Reading a nanobody interface with L-dopachrome isomerase

Target, a bacterial L-dopachrome isomerase: MPMIRLQCPQEIPADVLAELSSLVAETIGKPEKYVMVVAEKADLMMSGIAGSAVYAEVKSLGGLNRVVNHELTMKICILLNDHLGIPADRIYVTFQSLVPDHWGWNGSTFG

Starting binder, a 119-residue nanobody: QVQLVESGGGLVQAGGSLRLSCGASGTIGRIYSMGWYRQASGKQRELVASIDIFGKPFYADSVKGRFTISRDNAKNTVYLQMNSLKPEDTAVYYCKASLRRRRRFSDYWGQGTQVTVSS

The site is mostly helical. The target presents nonpolar Leu23, Val67, Met74 and Ile78 among charged residues, including Asp15, Glu19, Arg66 and Asp82. Numbering runs sequentially along each chain and follows no antibody scheme.

Every structure and binding effect here is computed, and none is measured. Each round makes replacements in the parent, the best binder so far, which changes only when a variant beats it.

Round 1. The binder's Asp52, in CDR2, has no steady contact with the target. Say whether D52N raises binding.

Prediction: It does, and the variant becomes the parent. Asn52 packs on the target's Met74, while nearby binder residue Phe54 gains Cys77, Ile78 and Ala88, although CDR3's Arg100 leaves Ile78. A neutral amide probably settles against this nonpolar patch more easily than a carboxylate.

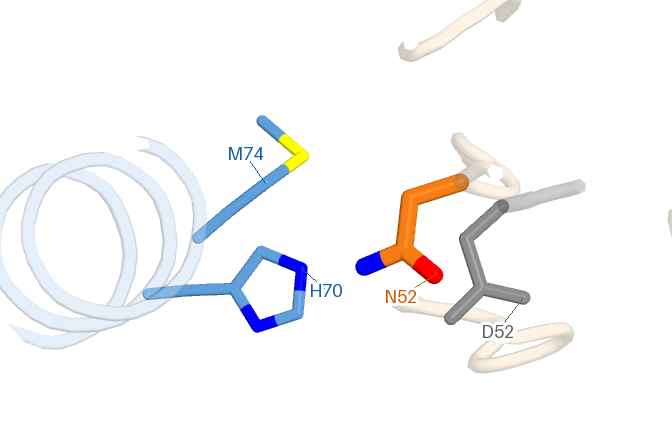
D52N beside the target's His70 and Met74, with the old side chain gray, the new one orange and target residues blue. In every panel, a dashed line is a polar contact in that particular model; the description keeps to bonds found in a majority of the models.

Round 2. In CDR1, Tyr32 lies against the target's Met74, Lys75 and Ile78. Is the Y32F variant a poorer binder than the parent?

Prediction: No, an equivalent one. Phe32 keeps all three contacts, so the hydroxyl seems dispensable.

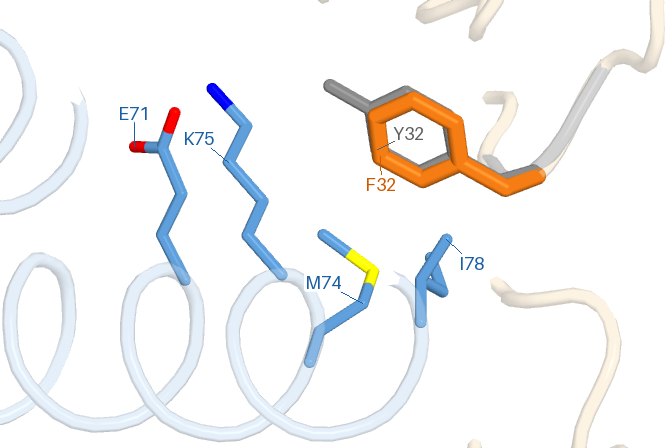
Y32F with the target's Glu71, Met74, Lys75 and Ile78.

Round 3. The binder's Phe54 rests on the target's Cys77, Ile78 and Ala88. Suppose F54Y were present. Would binding suffer?

Prediction: No, it stays about as good. Tyr54 loses Ile78 but holds Cys77 and Ala88, suggesting that either ring can serve.

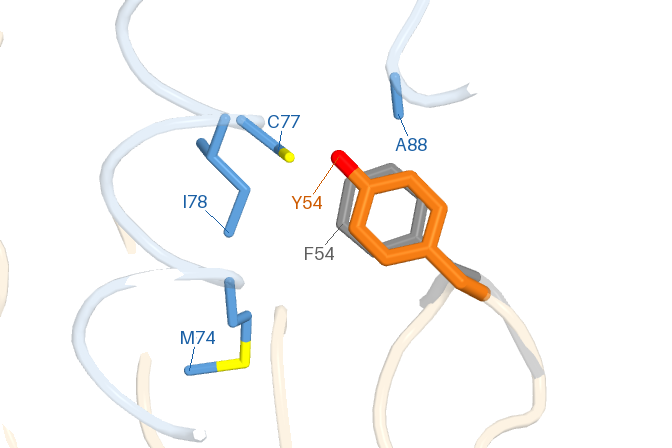
F54Y with the target's Met74, Cys77, Ile78 and Ala88.

Round 4. F54I replaces that same ring over the target's Cys77, Ile78 and Ala88. Where does it land relative to the parent?

Prediction: Below it. Ile54 makes no steady contact, and the binder's Asn52 and Tyr32 lose Met74 and Lys75 respectively, though Arg100 regains Ile78. Isoleucine is nonpolar but probably lacks a ring's reach and flat face.

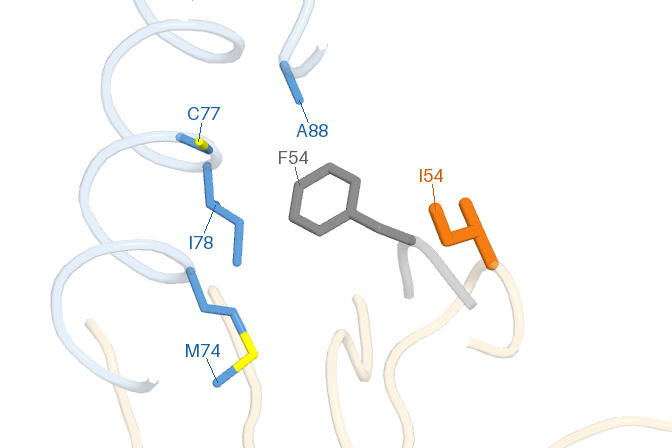
F54I with the target's Met74, Cys77, Ile78 and Ala88.

Round 5. Ser33 of CDR1 touches the target's Met74. Does S33L strengthen the binder's hold?

Prediction: No, binding gets weaker. Leu33 still touches only Met74, so the contacts do not explain the loss. Space may be tight here.

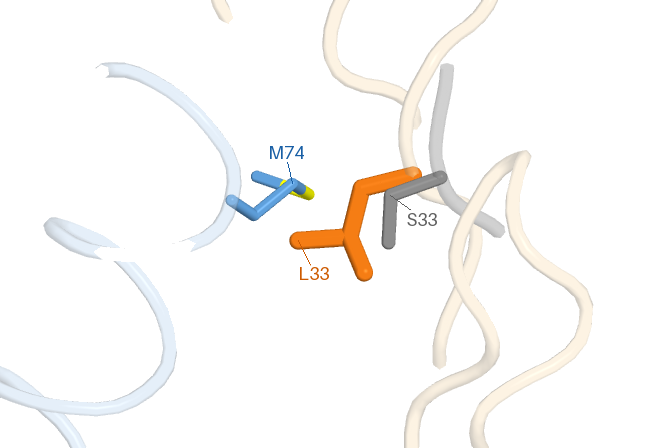
S33L beside the target's Met74.

Round 6. In CDR2, Pro57 has no steady target contact, while Phe58 packs on the target's Arg66, Val67 and His70. Does binding get worse or better with P57I/F58L?

Prediction: Better, most likely, and both replacements are carried forward. Leu58 keeps the ring's partners, and Ile57 has none. The binder's Phe54 gains Met74, while its Asp61 loses a salt bridge to Arg66. The loop may sit more comfortably, but neither replacement can be credited alone.

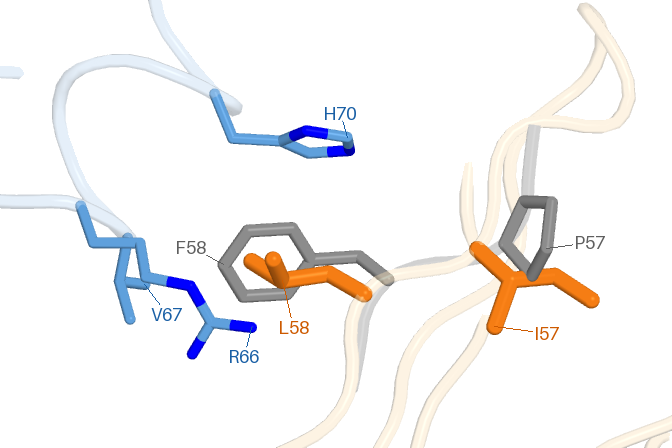
P57I/F58L with the target's Arg66, Val67 and His70.

Round 7. The binder's Ser33 and Asn52 both touch the target's Met74. Say whether S33F/N52Y raises binding.

Prediction: It doesn't; it lowers it sharply. Both rings reach Met74, and Tyr52 also packs on and hydrogen-bonds to His70. However, the binder's Phe54 loses Met74 and Cys77, and Leu58 loses Val67. Together, the added rings probably crowd out existing packing.

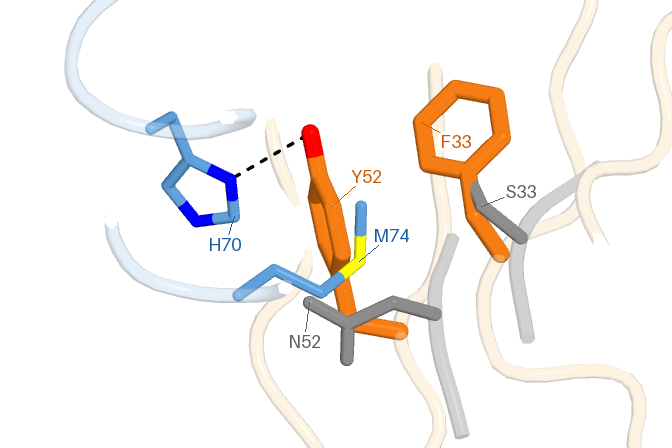
S33F/N52Y with the target's His70 and Met74.

Round 8. Arg100 of CDR3 forms salt bridges with the target's Glu19 and Asp82 and a hydrogen bond with His83. Is the R100E variant a poorer binder than the parent?

Prediction: Yes, a poorer one. Those bonds disappear, and Glu100 sits near the like charge of Asp82. This acidic patch appears to want a positive partner.

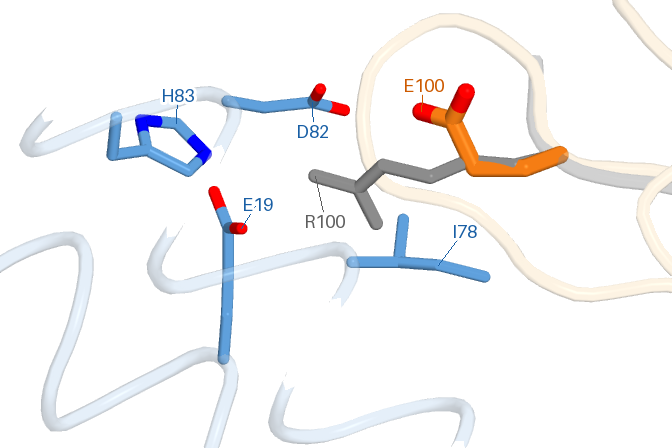
R100E with the target's Glu19, Ile78, Asp82 and His83.

Round 9. Phe105, also in CDR3, packs on the target's Leu23, Lys75 and Ile78. Suppose F105T were present. Would this become a poorer binder?

Prediction: Yes, a far poorer one. Thr105 keeps only Lys75, and a new salt bridge from the binder's Lys96 to Glu71 does not compensate. Threonine is probably too small and polar to cover Leu23 and Ile78.

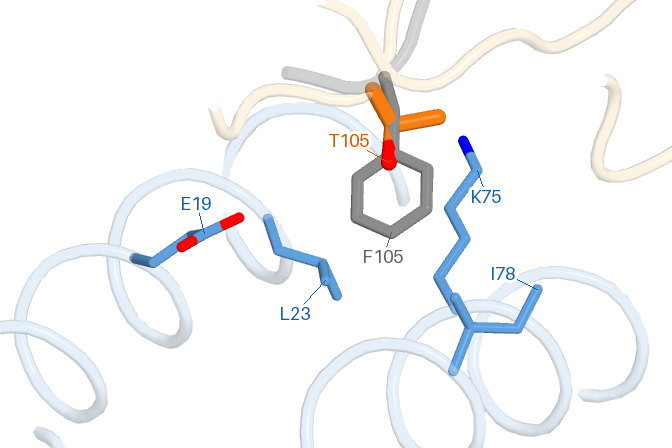
F105T with the target's Glu19, Leu23, Lys75 and Ile78.

Round 10. The binder's Leu58 sits against the target's Arg66, Val67 and His70. Where does L58S land relative to the parent?

Prediction: Far below it. Ser58 has no steady contact. In the binder, framework Leu47 also leaves Val67, and Tyr59 loses its backbone hydrogen bond to Arg66. Leucine seems to anchor this whole edge.

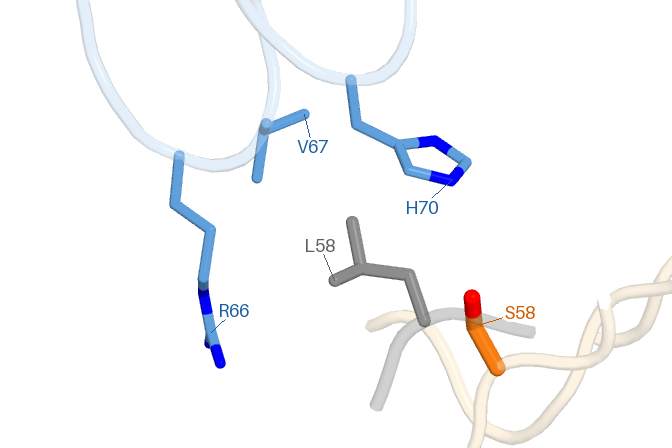
L58S with the target's Arg66, Val67 and His70.

Round 11. The binder's Phe105 covers the target's Leu23, Lys75 and Ile78, and its Asp107 lies near the like-charged Glu71. Does F105W/D107L strengthen binding?

Prediction: No, binding stays roughly where it was. Trp105 trades Leu23 for Met74, and Leu107 removes the charge clash without making contact. The binder's Arg30 loses a salt bridge to Asp82. Gains and losses may cancel, but the replacements' separate effects are unknown.

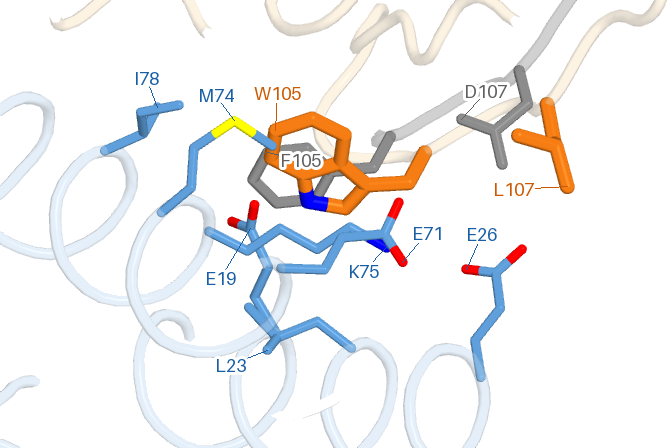
F105W/D107L with the target's Glu19, Leu23, Glu26, Glu71, Met74, Lys75 and Ile78.

Round 12. L58Y puts a ring where leucine meets the target's Arg66, Val67 and His70. Does binding get worse or better?

Prediction: Worse, most likely. Tyr58 keeps Arg66 and His70 but misses Val67, and the binder's Phe54 leaves Met74, although Asp61 again pairs with Arg66. Phenylalanine reached Val67 in the starting design, so the hydroxyl may be the obstacle.

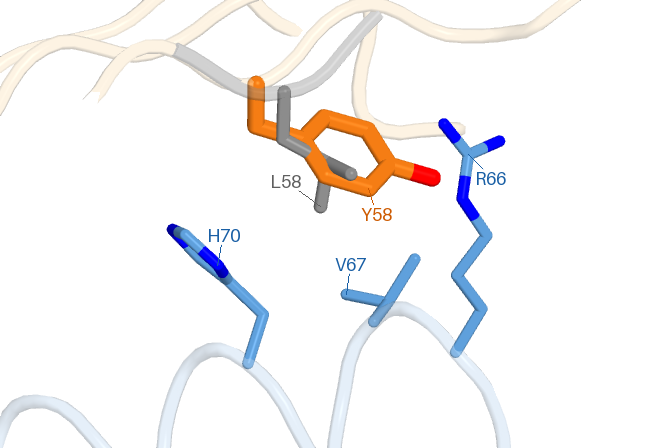
L58Y with the target's Arg66, Val67 and His70.

Round 13. Ile53 of CDR2 touches the target's Ile78. Say whether I53V raises binding.

Prediction: It doesn't; binding is flat. The shorter Val53 loses that contact, which apparently contributes little.

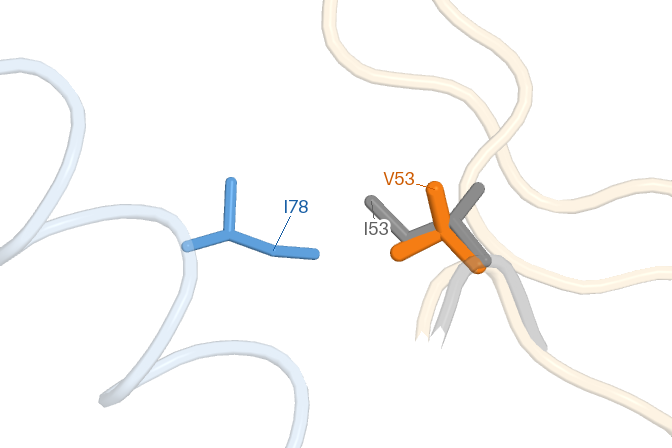
I53V beside the target's Ile78.

Round 14. The binder's Leu58 packs on the target's Arg66, Val67 and His70, and its Phe105 on Leu23, Lys75 and Ile78. Is L58A/F105Y a poorer binder than the parent?

Prediction: Yes, far poorer. The modelled complex is too uncertain for contacts to be read. Disturbing both nonpolar anchors at once may be the cause.

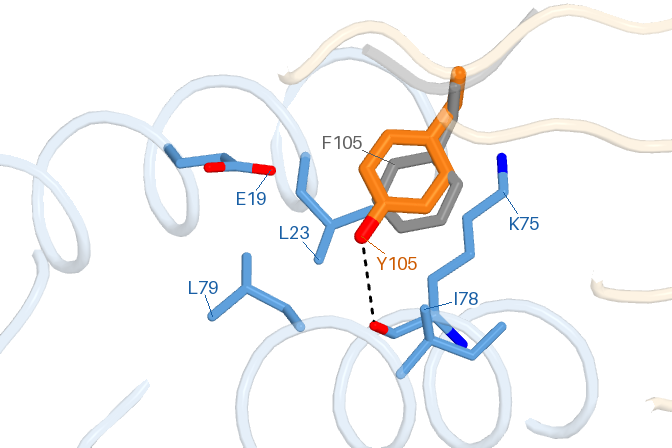
F105Y with the target's Glu19, Leu23, Lys75, Ile78 and Leu79.

Round 15. Leu58 meets the target's Arg66, Val67 and His70, while CDR3's Arg103 forms salt bridges with Asp15 and Glu19, and packs on and hydrogen-bonds to His83. Suppose L58H/R103H were present. Would binding suffer?

Prediction: Yes, greatly. His58 makes no steady contact, the binder's Leu47 and Tyr59 let go too, and His103 only grazes Glu19 and His83. Histidine offers neither leucine's nonpolar surface nor arginine's reach and dependable charge, so both replacements may contribute.

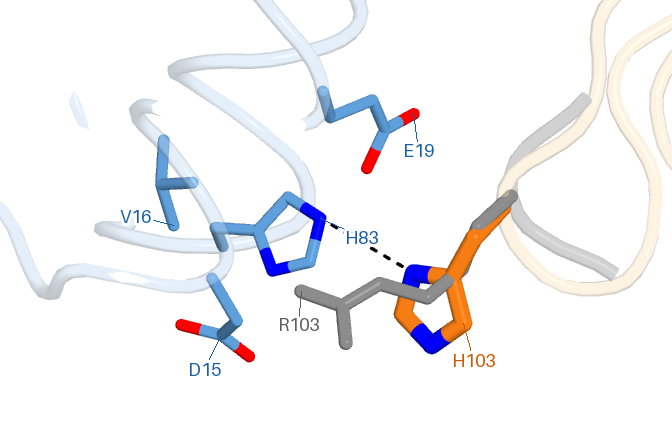
R103H with the target's Asp15, Val16, Glu19 and His83.

Round 16. F105Q substitutes an amide for the ring on the target's Leu23, Lys75 and Ile78. Where does it land relative to the parent?

Prediction: Below it. Gln105 packs on Lys75 and hydrogen-bonds to its backbone, but loses Leu23 and Ile78. The binder's Arg103 also loses its salt bridge to Glu19. A hydrogen bond seems a poor exchange for nonpolar packing.

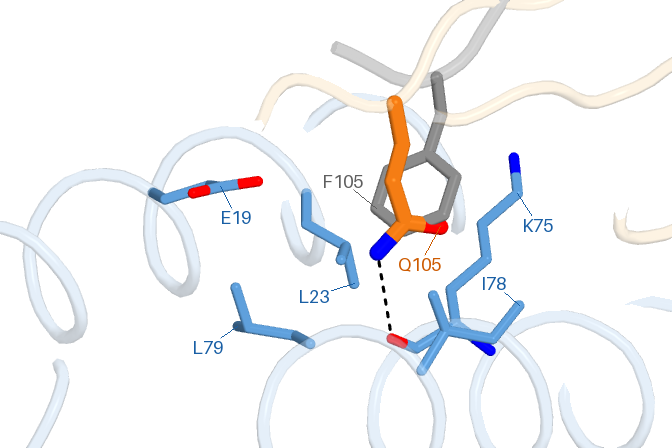
F105Q with the target's Glu19, Leu23, Lys75, Ile78 and Leu79.

Round 17. F105Y adds a hydroxyl to that ring on the target's Leu23, Lys75 and Ile78. Does it strengthen the binder's hold by itself?

Prediction: No, binding gets weaker. Tyr105 keeps Leu23 and Lys75 and bonds to the Lys75 backbone but, like threonine and glutamine, misses Ile78, which may be the key contact. The loss is smaller than in round 14, suggesting that L58A added to that one.

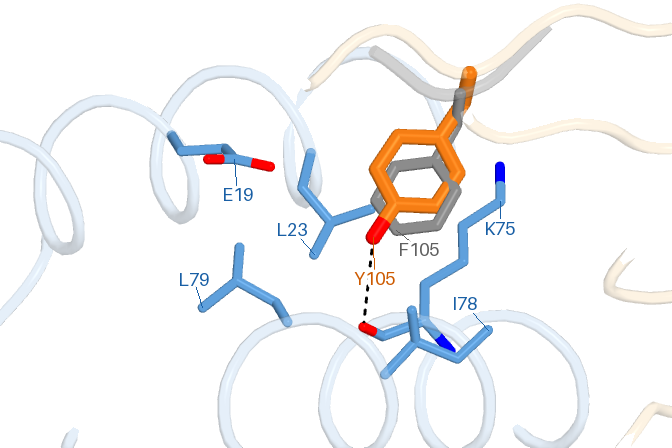
F105Y with the target's Glu19, Leu23, Lys75, Ile78 and Leu79.

Round 18. L58T places a branched, hydroxyl-bearing residue where leucine contacts the target's Arg66, Val67 and His70. Does binding get worse or better?

Prediction: Much worse, most likely. As with serine, position 58 loses steady contact, and the binder's Leu47 and Tyr59 detach. Threonine's methyl group appears unable to stand in for leucine.

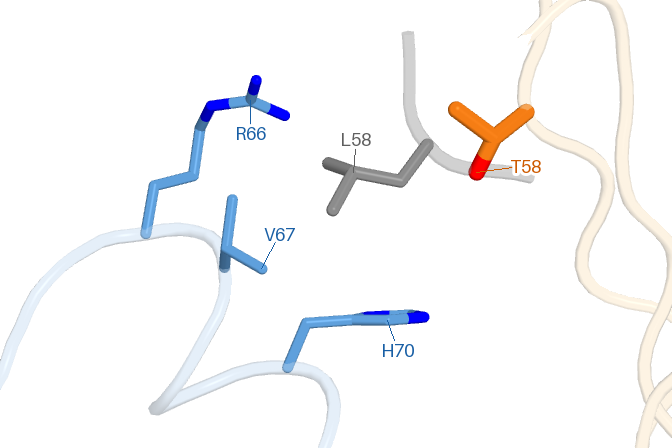
L58T with the target's Arg66, Val67 and His70.

Round 19. The binder's Tyr32 packs on the target's Met74, Lys75 and Ile78. Say whether Y32R raises binding.

Prediction: It does, and the variant becomes the parent. Arg32 keeps only Ile78, but in CDR3, Lys96 and Arg104 gain salt bridges to the target's Glu71 and Glu26. The binder's Arg30 loses its bridge to Asp82, and Arg103 its hydrogen bond to His83. The benefit may be indirect, through a shift of CDR3 or added positive charge near an acidic surface.

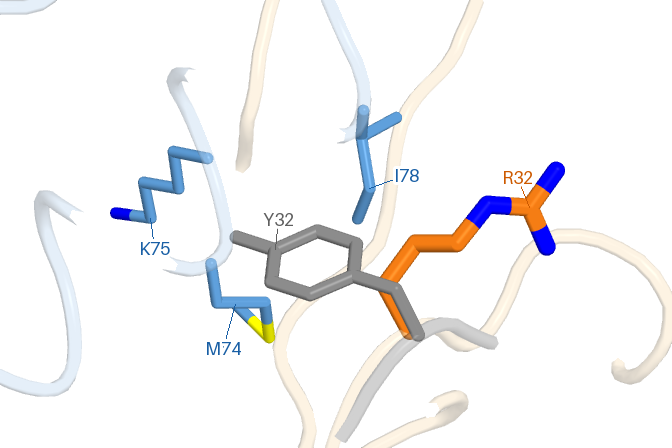
Y32R with the target's Met74, Lys75 and Ile78.

The best design carries Y32R/D52N/P57I/F58L. It is predicted to bind far better than the starting nanobody, with a confidently modelled interface.

Final sequence: QVQLVESGGGLVQAGGSLRLSCGASGTIGRIRSMGWYRQASGKQRELVASINIFGKILYADSVKGRFTISRDNAKNTVYLQMNSLKPEDTAVYYCKASLRRRRRFSDYWGQGTQVTVSS

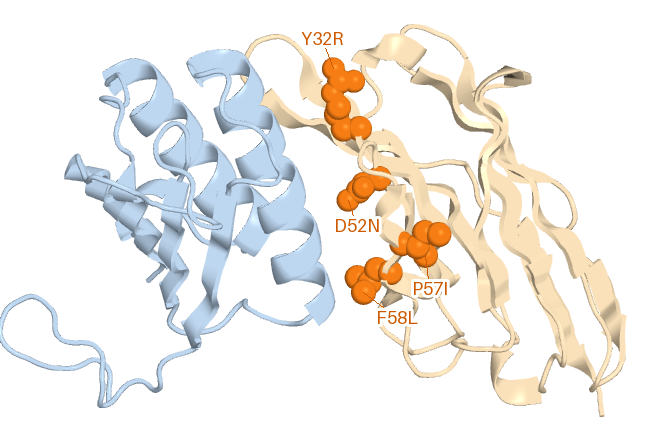
The final complex, with the target pale blue, the binder pale orange and side chains that differ from the start as orange spheres.

For this target, the predictions favor nonpolar side chains at three binder positions: leucine at 58 against Arg66, Val67 and His70, phenylalanine at 105 across Leu23, Lys75 and Ile78, and an aromatic ring at 54 over Cys77 and Ala88. Beside the target's Met74, they favor small serine at 33 and neutral asparagine at 52.

They also favor positive charge facing the target's acids, with binder Arg100 and Arg103 at Asp15, Glu19 and Asp82, Lys96 at Glu71 and Arg104 at Glu26, though the last two are never varied. Position 32 needs no ring and does best with arginine, while 53 tolerates valine. The changes to avoid, by these predictions, are polar side chains at 58 or 105, isoleucine at 54, added bulk around Met74 and negative charge at 100.